# Substitutions in a minibinder against a Facklamia hominis DUF1492 protein

The starting design is a 93-residue, four-helix minibinder lying along the helices of its target, a DUF1492 domain-containing protein from Facklamia hominis. All structures and binding effects here are computed, not measured.

Target sequence: MKVTSNISPFPKQKTLSSTTEDTLIKMLDLSEQINQYIDRVVDLKKEINEAIIALGNEEEKTILEKRYVCFIVWEQIALDMGYSLQNCFKIHKRALSNIEVTS

Starting binder: NDDDDYGGFGRKLAKKLKKIILSPSLVISTIRLVKTAIKNAKEKDGNLKVASILERILRKYKAILRAVKNGDFLRIIKLHAEVNKLIIELKKQ

Computed backbone of the complex, before any changes:
């Protein structure tokens, strides 16, 4: 059963319908989840700086710094270092493993 | 007798790094909600000011989706800061 009118005959209380308000509330909730993701990325940047000091391998340090401190995309990291993407991913996996052991 | 969290810190960081991917589905869901809100604001409420602000937010989220696919974290941060400002403007309506 559909309501035949979504417009109040007395519209002076609101500029938005309840349907629009409900949708905005859901949108705002998702927007806040994205804010929380961004906060986690910023916190990770601070944490990775501390862990990078402990790494002994310069290639591992450079890849983690470029990716997580400078936020450089993988294709540019490969160009910067003169490596294939596959080699960068290999070094990246090794760096994460060495953080677990060293730290 | 303070606990040394040296090993726990590194293991914790590695888990965070493996999970640090903003889901495209979260951004896509947000886009879908913004599109619905634009339609409702125009068609149900006749509120073109709210619709205009929402259209600007929509464009930012479409750009955020592209940045997510490229792994461009700085662009995601910059674009969502702009969305937050637009949300403040939206709440004044």
């Amino acid at each position: 059963m559909k309501v035949t009118s979504n417009i109040s005959p007395f519209p002076k209380q609101k500029t938005l319908s309840s349907t629009t308000e409900d949708t905005l509330i859901k949108m705002l909730d998702l927007s806040e989840q994205i804010n929380q993701y961004i906060d986690r990325v910023v916190d990770l940047k601070k944490e990775i700086n501390e862990a990078i000091i402990a790494l002994g391998n310069e290639e591992e340090k450079t890849i983690l710094e470029k990716r997580y401190v400078c936020f450089i995309v993988w294709e540019q990291i490969a160009l910067d270092m003169g490596y294939s993407l596959q080699n960068c991913f290999k070094i990246h996996k090794r760096a994460l493993s060495n953080i677990e052991v060293t730290s | 007798n303070d606990d040394d969290d040296y090993g726990g810190f590194g293991r914790k960081l590695a888990k965070k790094l493996k999970k640090i991917i903003l889901s495209p589905s979260l951004v896509i869901s947000t886009i879908r909600l913004v599109k619905t809100a634009i339609k409702n604001a125009k068609e149900k409420d006749g509120n073109l000011k709210v619709a205009s602000i929402l259209e600007r937010i929509l464009r930012k989220y479409k750009a955020i989706l592209r940045a997510v696919k490229n792994g461009d974290f700085l662009r995601i941060i910059k674009l969502h800061a702009e969305v937050n400002k637009l949300i403040i403007e939206l709440k004044k309506q």

Binder helix 1 sets Leu13 and Leu17 against target Leu44 and Ile48. Helix 2 follows the target from Thr20 to Ile34, with binder Asp45 hydrogen-bonding to target Ser17 and Thr20. Helix 3 contacts target Leu24, Met27 and Ser31, while helix 4 covers target Asn35, Ile38 and Phe71.

Each candidate is built on and compared with the parent, meaning the best design so far. Substitutions always refer to the binder.

## Arg11Ser

Arg11, in helix 1, only grazes target Glu100. If we introduce Arg11Ser, the prediction is steady binding, so the parent stays. Serine makes no lasting contact, suggesting that the arginine contributes little here.

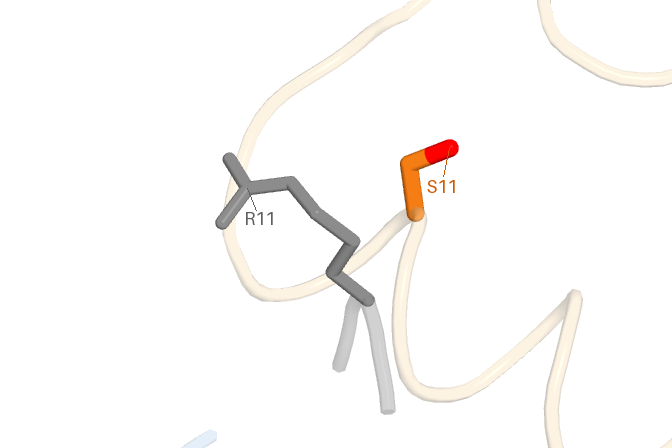
Arg11Ser with the old binder overlaid on the new pose, old side chain gray and new orange; target residues, blue in close-ups, are too distant to appear. Throughout, dashed lines are the polar contacts of just the one model drawn; the discussion ignores those that don't recur across predictions.

## Phe9Tyr and Ile21Val

Phe9, in helix 1, rests against target Glu47 and Ser103, while loop residue Ile21 brushes target Tyr37. The pair's predicted consequence for complex formation is a gain, and this candidate becomes the parent.

Tyr9 and Val21 only skim target Glu47 and Tyr37, respectively. Elsewhere, binder Phe73 reaches target Tyr68 and binder His80 hydrogen-bonds to target Ser31. Better seating of helix 4 may be responsible, but neither substitution can be credited alone.

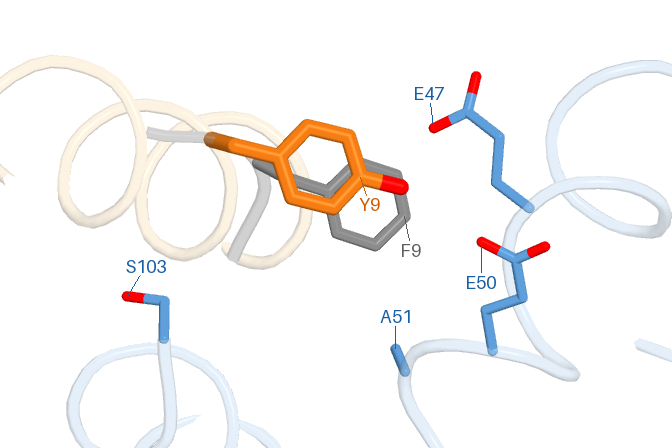
Phe9Tyr beside target Glu47, Glu50, Ala51 and Ser103.

## Ala37His and Tyr61His

Ala37, in helix 2, lightly touches target Thr20, Thr23 and Leu24. Tyr61, in helix 3, hydrogen-bonds to target Ser31 and leans on Ile34. Under these substitutions, predicted binding is essentially unaffected, and the parent is kept.

The pose shifts, with His37 hydrogen-bonding to target Thr20 and His61 meeting target Met27 and Leu30. The new contacts may simply offset the lost ones.

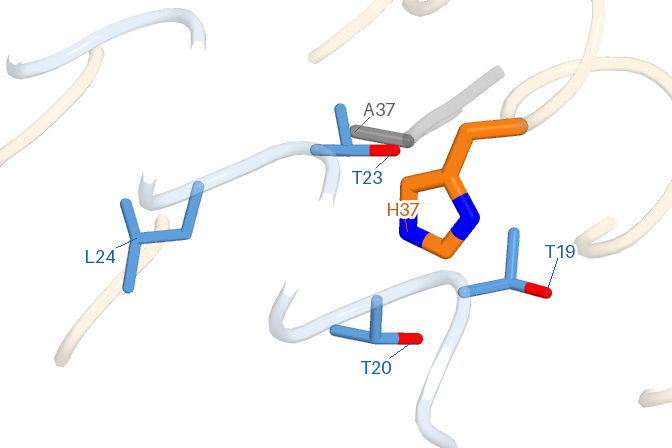
Ala37His beside target Thr19, Thr20, Thr23 and Leu24.

## Leu22Met and Asn84Thr

Loop residue Leu22 lies against target Ile34 and Tyr37, and Asn84 in helix 4 hydrogen-bonds to target Asn35. Predicted binding with this pair worsens, so neither is kept.

Met22 adds target Leu30, but Thr84 loses the hydrogen bond, perhaps for lack of reach. The pose also moves, costing helix 1 its contacts with target Leu96, Ile99 and Glu100.

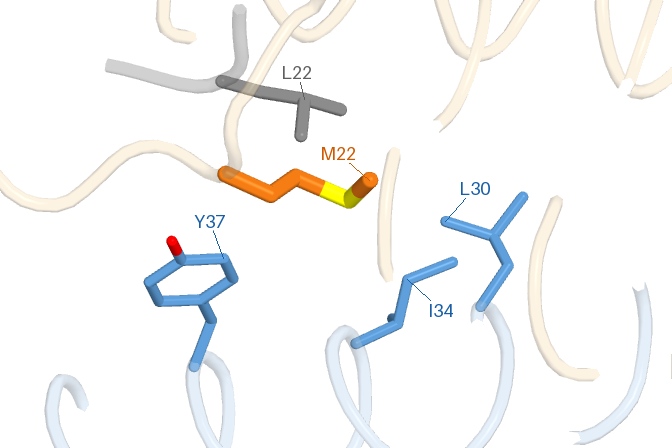
Leu22Met near target Leu30, Ile34 and Tyr37, with the old binder overlaid on the new pose.

## Asp45Tyr and Phe73Tyr

Asp45, in helix 2, hydrogen-bonds to target Ser17 and Thr20. Phe73, in helix 4, nestles among target Val41, Arg67, Tyr68 and Phe71. Following these substitutions, the target is predicted to be bound less well than by the parent, which stays.

In a shifted pose, Tyr45 has no stable contact, and Tyr73 gains target Tyr37 but loses Arg67 and Tyr68. A bulky ring probably cannot replace a compact carboxylate's hydrogen bonds, though either change could be responsible.

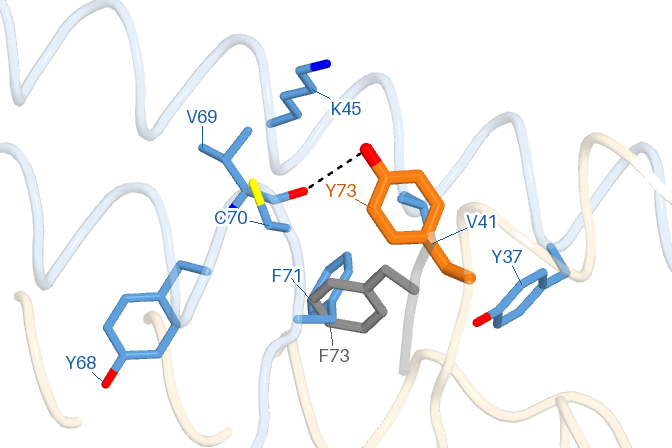
Phe73Tyr among target Tyr37, Val41, Tyr68 and Phe71.

## Lys18Gly and Ala37Phe

Lys18, in helix 1, touches target Leu96 and forms a salt bridge with Glu100. Ala37 sits lightly by target Thr20, Thr23 and Leu24. If we introduce both substitutions, we see much looser predicted binding, and the candidate is dropped.

Gly18 contacts nothing steadily. Phe37 presses on all three neighbors, while binder Asp45 loses contacts with target Leu16 and Ser17. Glycine may destabilize the helix, or phenylalanine may wedge the surfaces apart, although histidine was tolerated at 37 in another pairing.

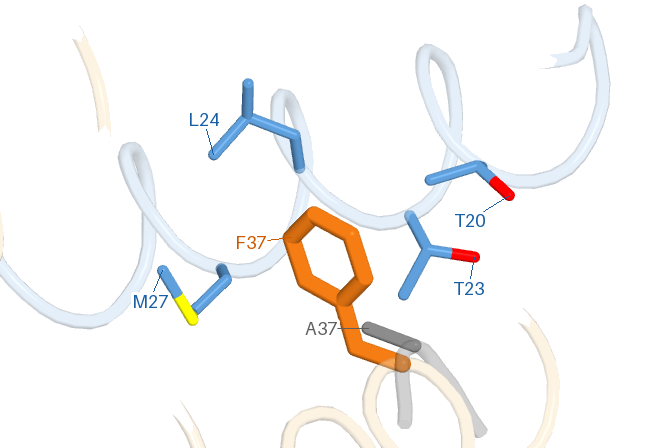
Ala37Phe beside target Thr20, Thr23, Leu24 and Met27.

## Phe73Leu

This time Phe73, cradled by target Val41, Arg67, Tyr68 and Phe71, changes alone. The predicted consequence for complex formation is a loss, so phenylalanine stays.

Leu73 holds only target Val41, and helix 1 loses contacts too. Hydrophobicity alone seems insufficient, as the site probably needs a broad, flat ring.

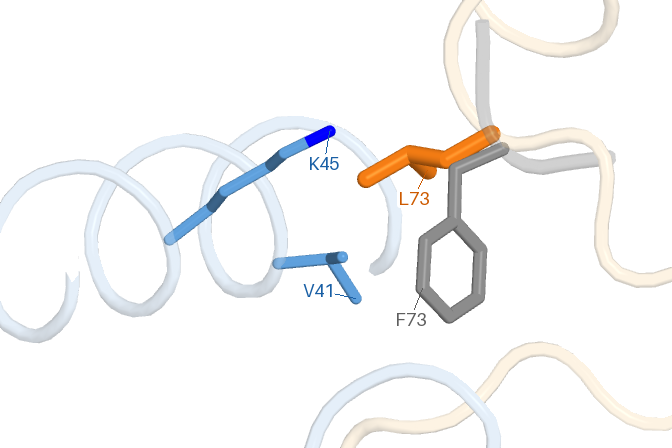
Phe73Leu near target Val41 and Lys45, with the old binder overlaid on the new pose.

## Val34Ala

Val34, in helix 2, rests on target Met27. Under Val34Ala, predicted binding is about the same, and the parent is unchanged. Alanine hardly reaches the methionine, but binder Leu54 now does, plausibly compensating.

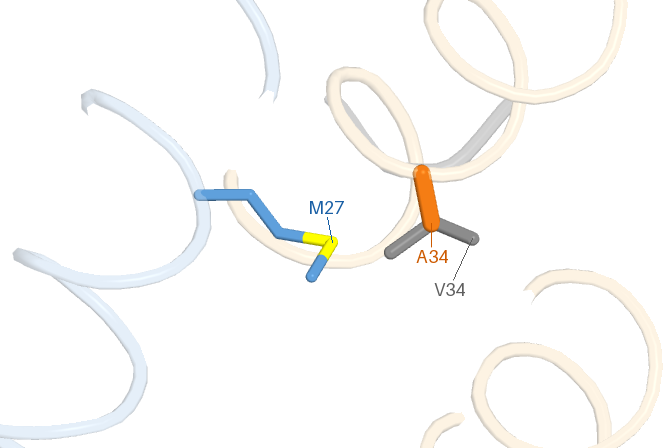
Val34Ala beside target Met27.

## Asp72Tyr and Gln93Asn

Loop residue Asp72 contacts target Val73, and C-terminal Gln93 brushes target Lys12 and Gln13. Predicted binding with this pair worsens sharply, and both are discarded.

Neither new side chain holds a contact, and helix 1 loses target Leu96 and Glu100. Aspartate might help shape the turn leading into binder Phe73, but the contacts do not explain so large a drop.

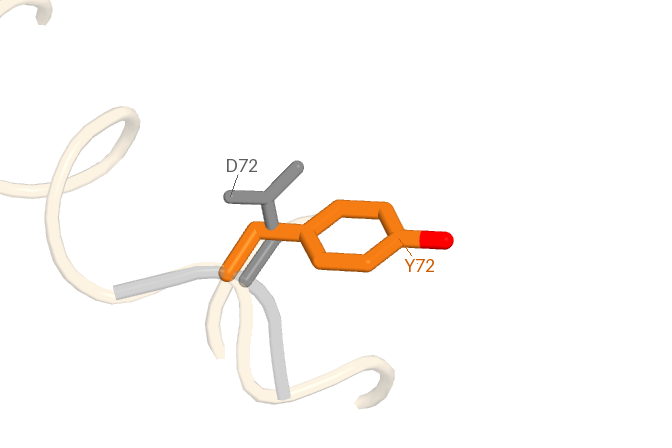
Asp72Tyr with the old binder overlaid on the new pose and no target residue close enough to draw.

## Ile20Met

Ile20, in the loop after helix 1, sits on target Val41 and Leu44. Following Ile20Met, the target is predicted to be bound about as well as by the parent, which remains.

Met20 keeps both contacts, adds target Tyr68 and makes a backbone hydrogen bond to target Tyr37. Binder Phe73 loses Tyr68, however, so this may be an even trade.

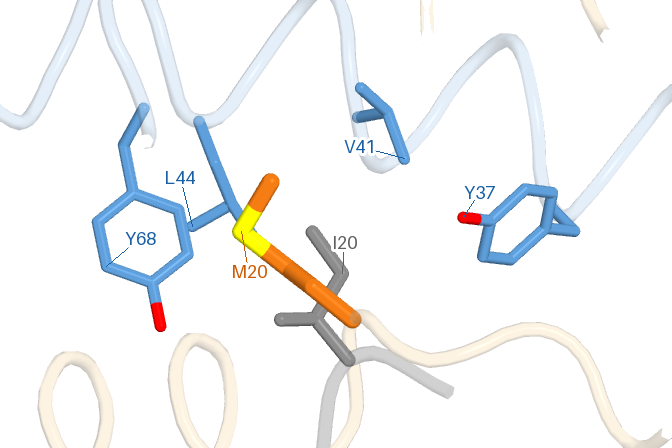
Ile20Met among target Tyr37, Val41, Leu44 and Tyr68.

## Leu13Ile and Val34Ala

Leu13, in helix 1, contacts target Glu47 and Ile99, while Val34 rests on target Met27. If we introduce these together, we see tighter predicted binding, making this the new parent.

Ile13 adds target Ile48 and Ala51, and binder Leu54 again covers Met27 as Ala34 recedes. Since Val34Ala alone was neutral, isoleucine's branched shape is the likelier contributor. The gain comes despite binder Lys18 losing its salt bridge.

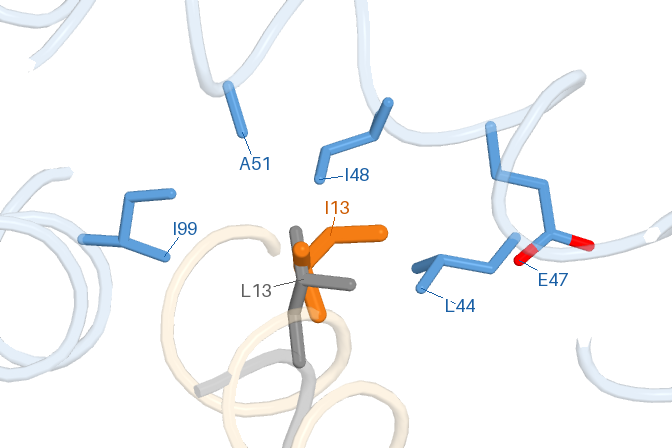
Leu13Ile among target Leu44, Glu47, Ile48, Ala51 and Ile99.

## Leu26Ala and Ser29Ala

In helix 2, Leu26 lies against target Leu30, Gln33 and Ile34, and Ser29 grazes target Leu30. The predicted consequence for complex formation is a loss, and the parent stands.

Both alanines only skim target Leu30, which binder Thr30 and Leu33 also release. This stretch of helix seems to sit less snugly, though the two effects cannot be separated.

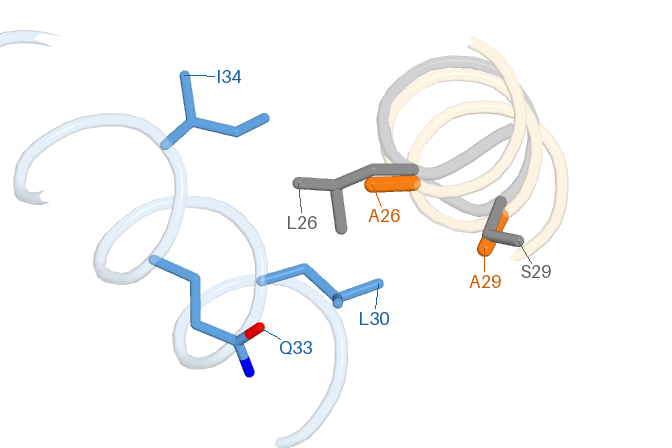
Leu26Ala and Ser29Ala near target Leu30, Gln33 and Ile34.

## Ile13Leu and Ala34Leu

Ile13 contacts target Glu47, Ile48, Ala51 and Ile99, while Ala34 hardly touches target Met27. Under these substitutions, predicted binding is worse, so neither is kept.

Leu13 trades target Ala51 for Leu44, and Leu34 takes over target Met27 from binder Leu54. The result fits a preference for isoleucine at 13, though crowding at 34 could contribute.

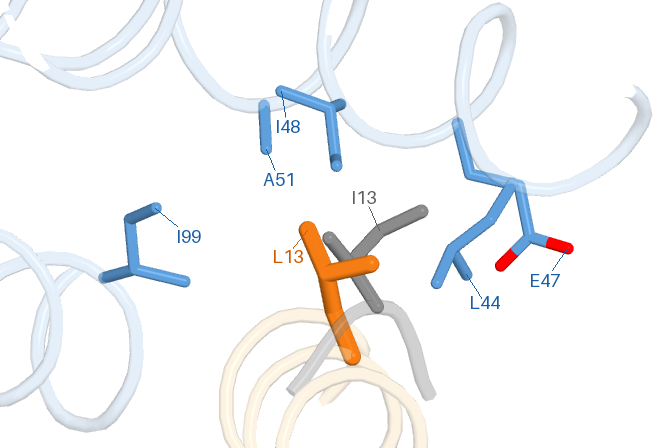
Ile13Leu among target Leu44, Glu47, Ile48, Ala51 and Ile99.

## Lys16Thr and Ile87Val

Lys16, in helix 1, forms a salt bridge with target Glu47, and Ile87 in helix 4 touches target Leu28. Predicted binding with this pair worsens, leaving the parent in place.

Val87 keeps its contact, while Thr16 settles on target Leu44. The lost charge pair and threonine's weaker helix preference are plausible causes, but valine is not ruled out.

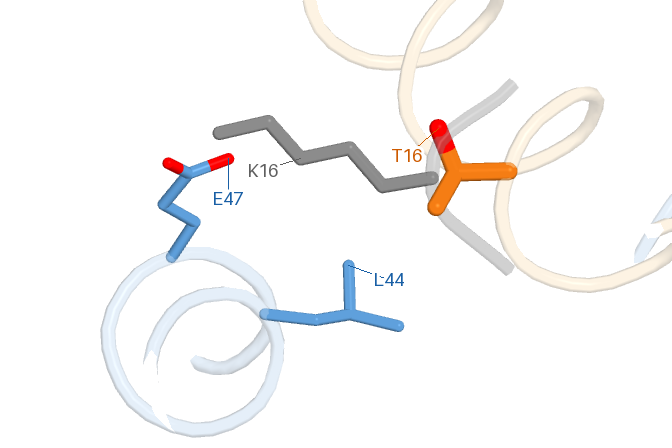
Lys16Thr beside target Leu44 and Glu47.

## Thr30Ile and Leu74Glu

Thr30, in helix 2, meets target Leu30, and Leu74 in helix 4 lies on target Phe71. Following these substitutions, the target is predicted to be bound less well than by the parent, so they are dropped.

Ile30 adds target Ile34, but Glu74 leaves Phe71 and only brushes target Lys45. The pose shifts, and binder Tyr9 loses its contacts. A carboxylate is probably a poor substitute for leucine against that ring, although isoleucine may share responsibility.

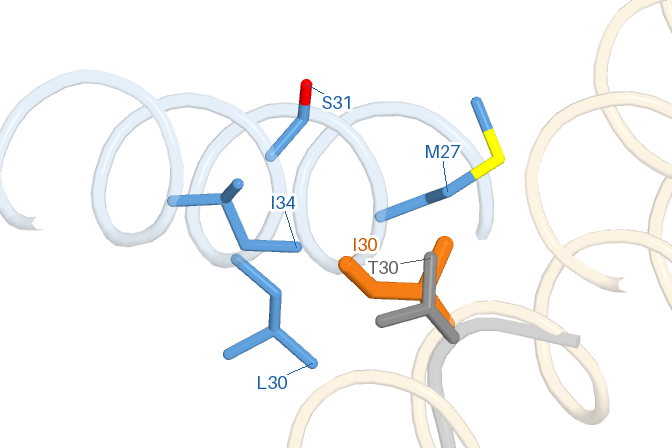
Thr30Ile near target Met27, Leu30, Ser31 and Ile34, with the old binder overlaid on the new pose.

## Leu26Gln

Leu26, against target Leu30, Gln33 and Ile34, now changes alone. If we introduce Leu26Gln, we see tighter predicted binding, and the candidate becomes the parent.

Gln26 only grazes target Leu30 and Gln33, while distant binder Tyr9 gains a hydrogen bond to the backbone of target Ala51. Local contacts do not explain the gain. Leucine's packing appears dispensable, so its loss is unlikely to account by itself for the double-alanine result.

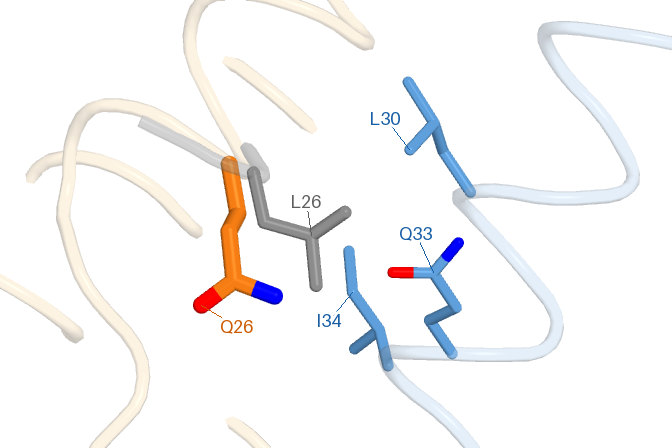
Leu26Gln near target Leu30, Gln33 and Ile34.

## Lys91Asp

Lys91, late in helix 4, makes slight contact with target Leu28. The substitution's predicted consequence for complex formation is a loss, so lysine stays.

Asp91 touches nothing steadily, and binder Tyr9 and Lys19 lose hydrogen bonds far away. The effect is presumably indirect, perhaps because aspartate is unfavorable near a helix's C-terminal end.

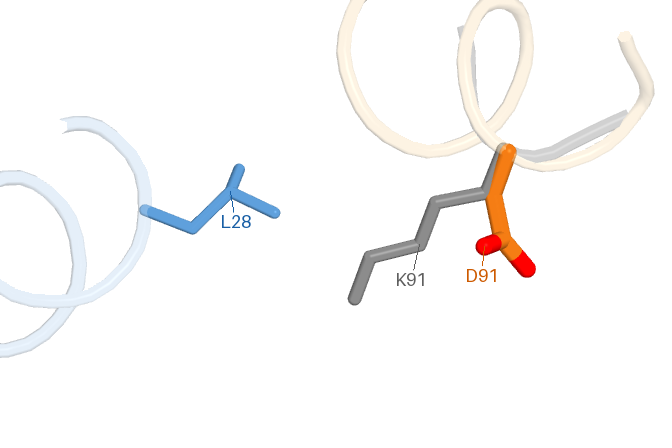
Lys91Asp near target Leu28.

## Phe73Tyr

In this parent, Phe73 is enclosed by target Tyr37, Val41, Arg67, Tyr68 and Phe71. Under Phe73Tyr alone, predicted binding is far worse, and the parent is kept.

Tyr73 retains only target Phe71, and helix 1 loses its hold on target Ala51. The added hydroxyl probably does not fit this largely nonpolar site, which may also have hurt the pairing with Asp45Tyr.

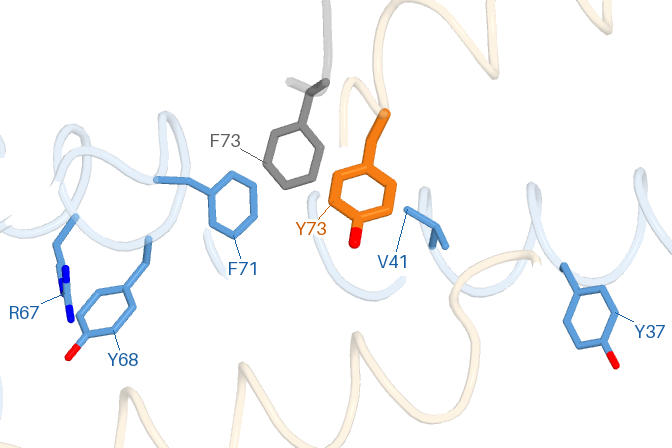
Phe73Tyr among target Tyr37, Val41, Arg67, Tyr68 and Phe71.

## What the predictions favor

The best design carries Phe9Tyr, Leu13Ile, Ile21Val, Leu26Gln and Val34Ala. It is predicted to bind far better than the start, with a confidently modelled interface.

Final binder: NDDDDYGGYGRKIAKKLKKIVLSPSQVISTIRLAKTAIKNAKEKDGNLKVASILERILRKYKAILRAVKNGDFLRIIKLHAEVNKLIIELKKQ

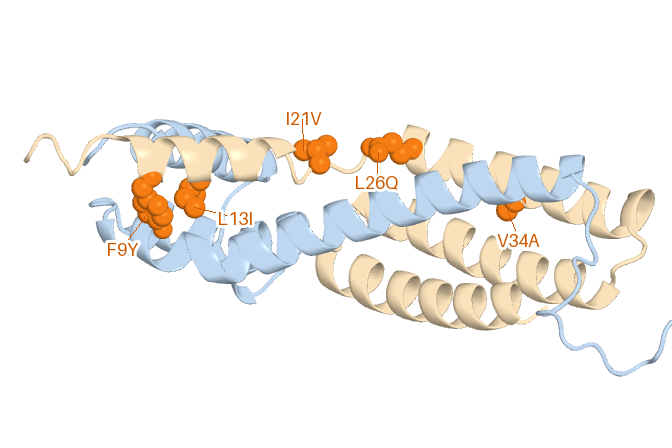
The final complex, with the target pale blue, the binder pale orange and side chains that differ from the start as orange spheres.

The clearest predicted preference is phenylalanine at binder position 73, where both leucine and tyrosine fare worse. The target's hydrophobic patch around Leu44, Ile48 and Ile99 appears to favor isoleucine at binder 13, supported by Leu17 and by isoleucine or methionine at 20. Nearby, binder Tyr9 hydrogen-bonds to the target backbone at Glu47 and Ala51.

The models also support keeping binder Lys16 opposite target Glu47, Asp45 at target Ser17 and Thr20, Asn84 at target Asn35, and Leu74 on target Phe71, though each was changed only as part of a pair. Binder 26 prefers glutamine to leucine, and alanine suffices at 34.

Avoid aspartate at 91, and be wary of glycine at 18 and bulky aromatics at 37, 45 or 72, all found in paired candidates with weaker predicted binding. Across this surface, the predictions favor well-fitted side chains and preserved polar partners over added bulk.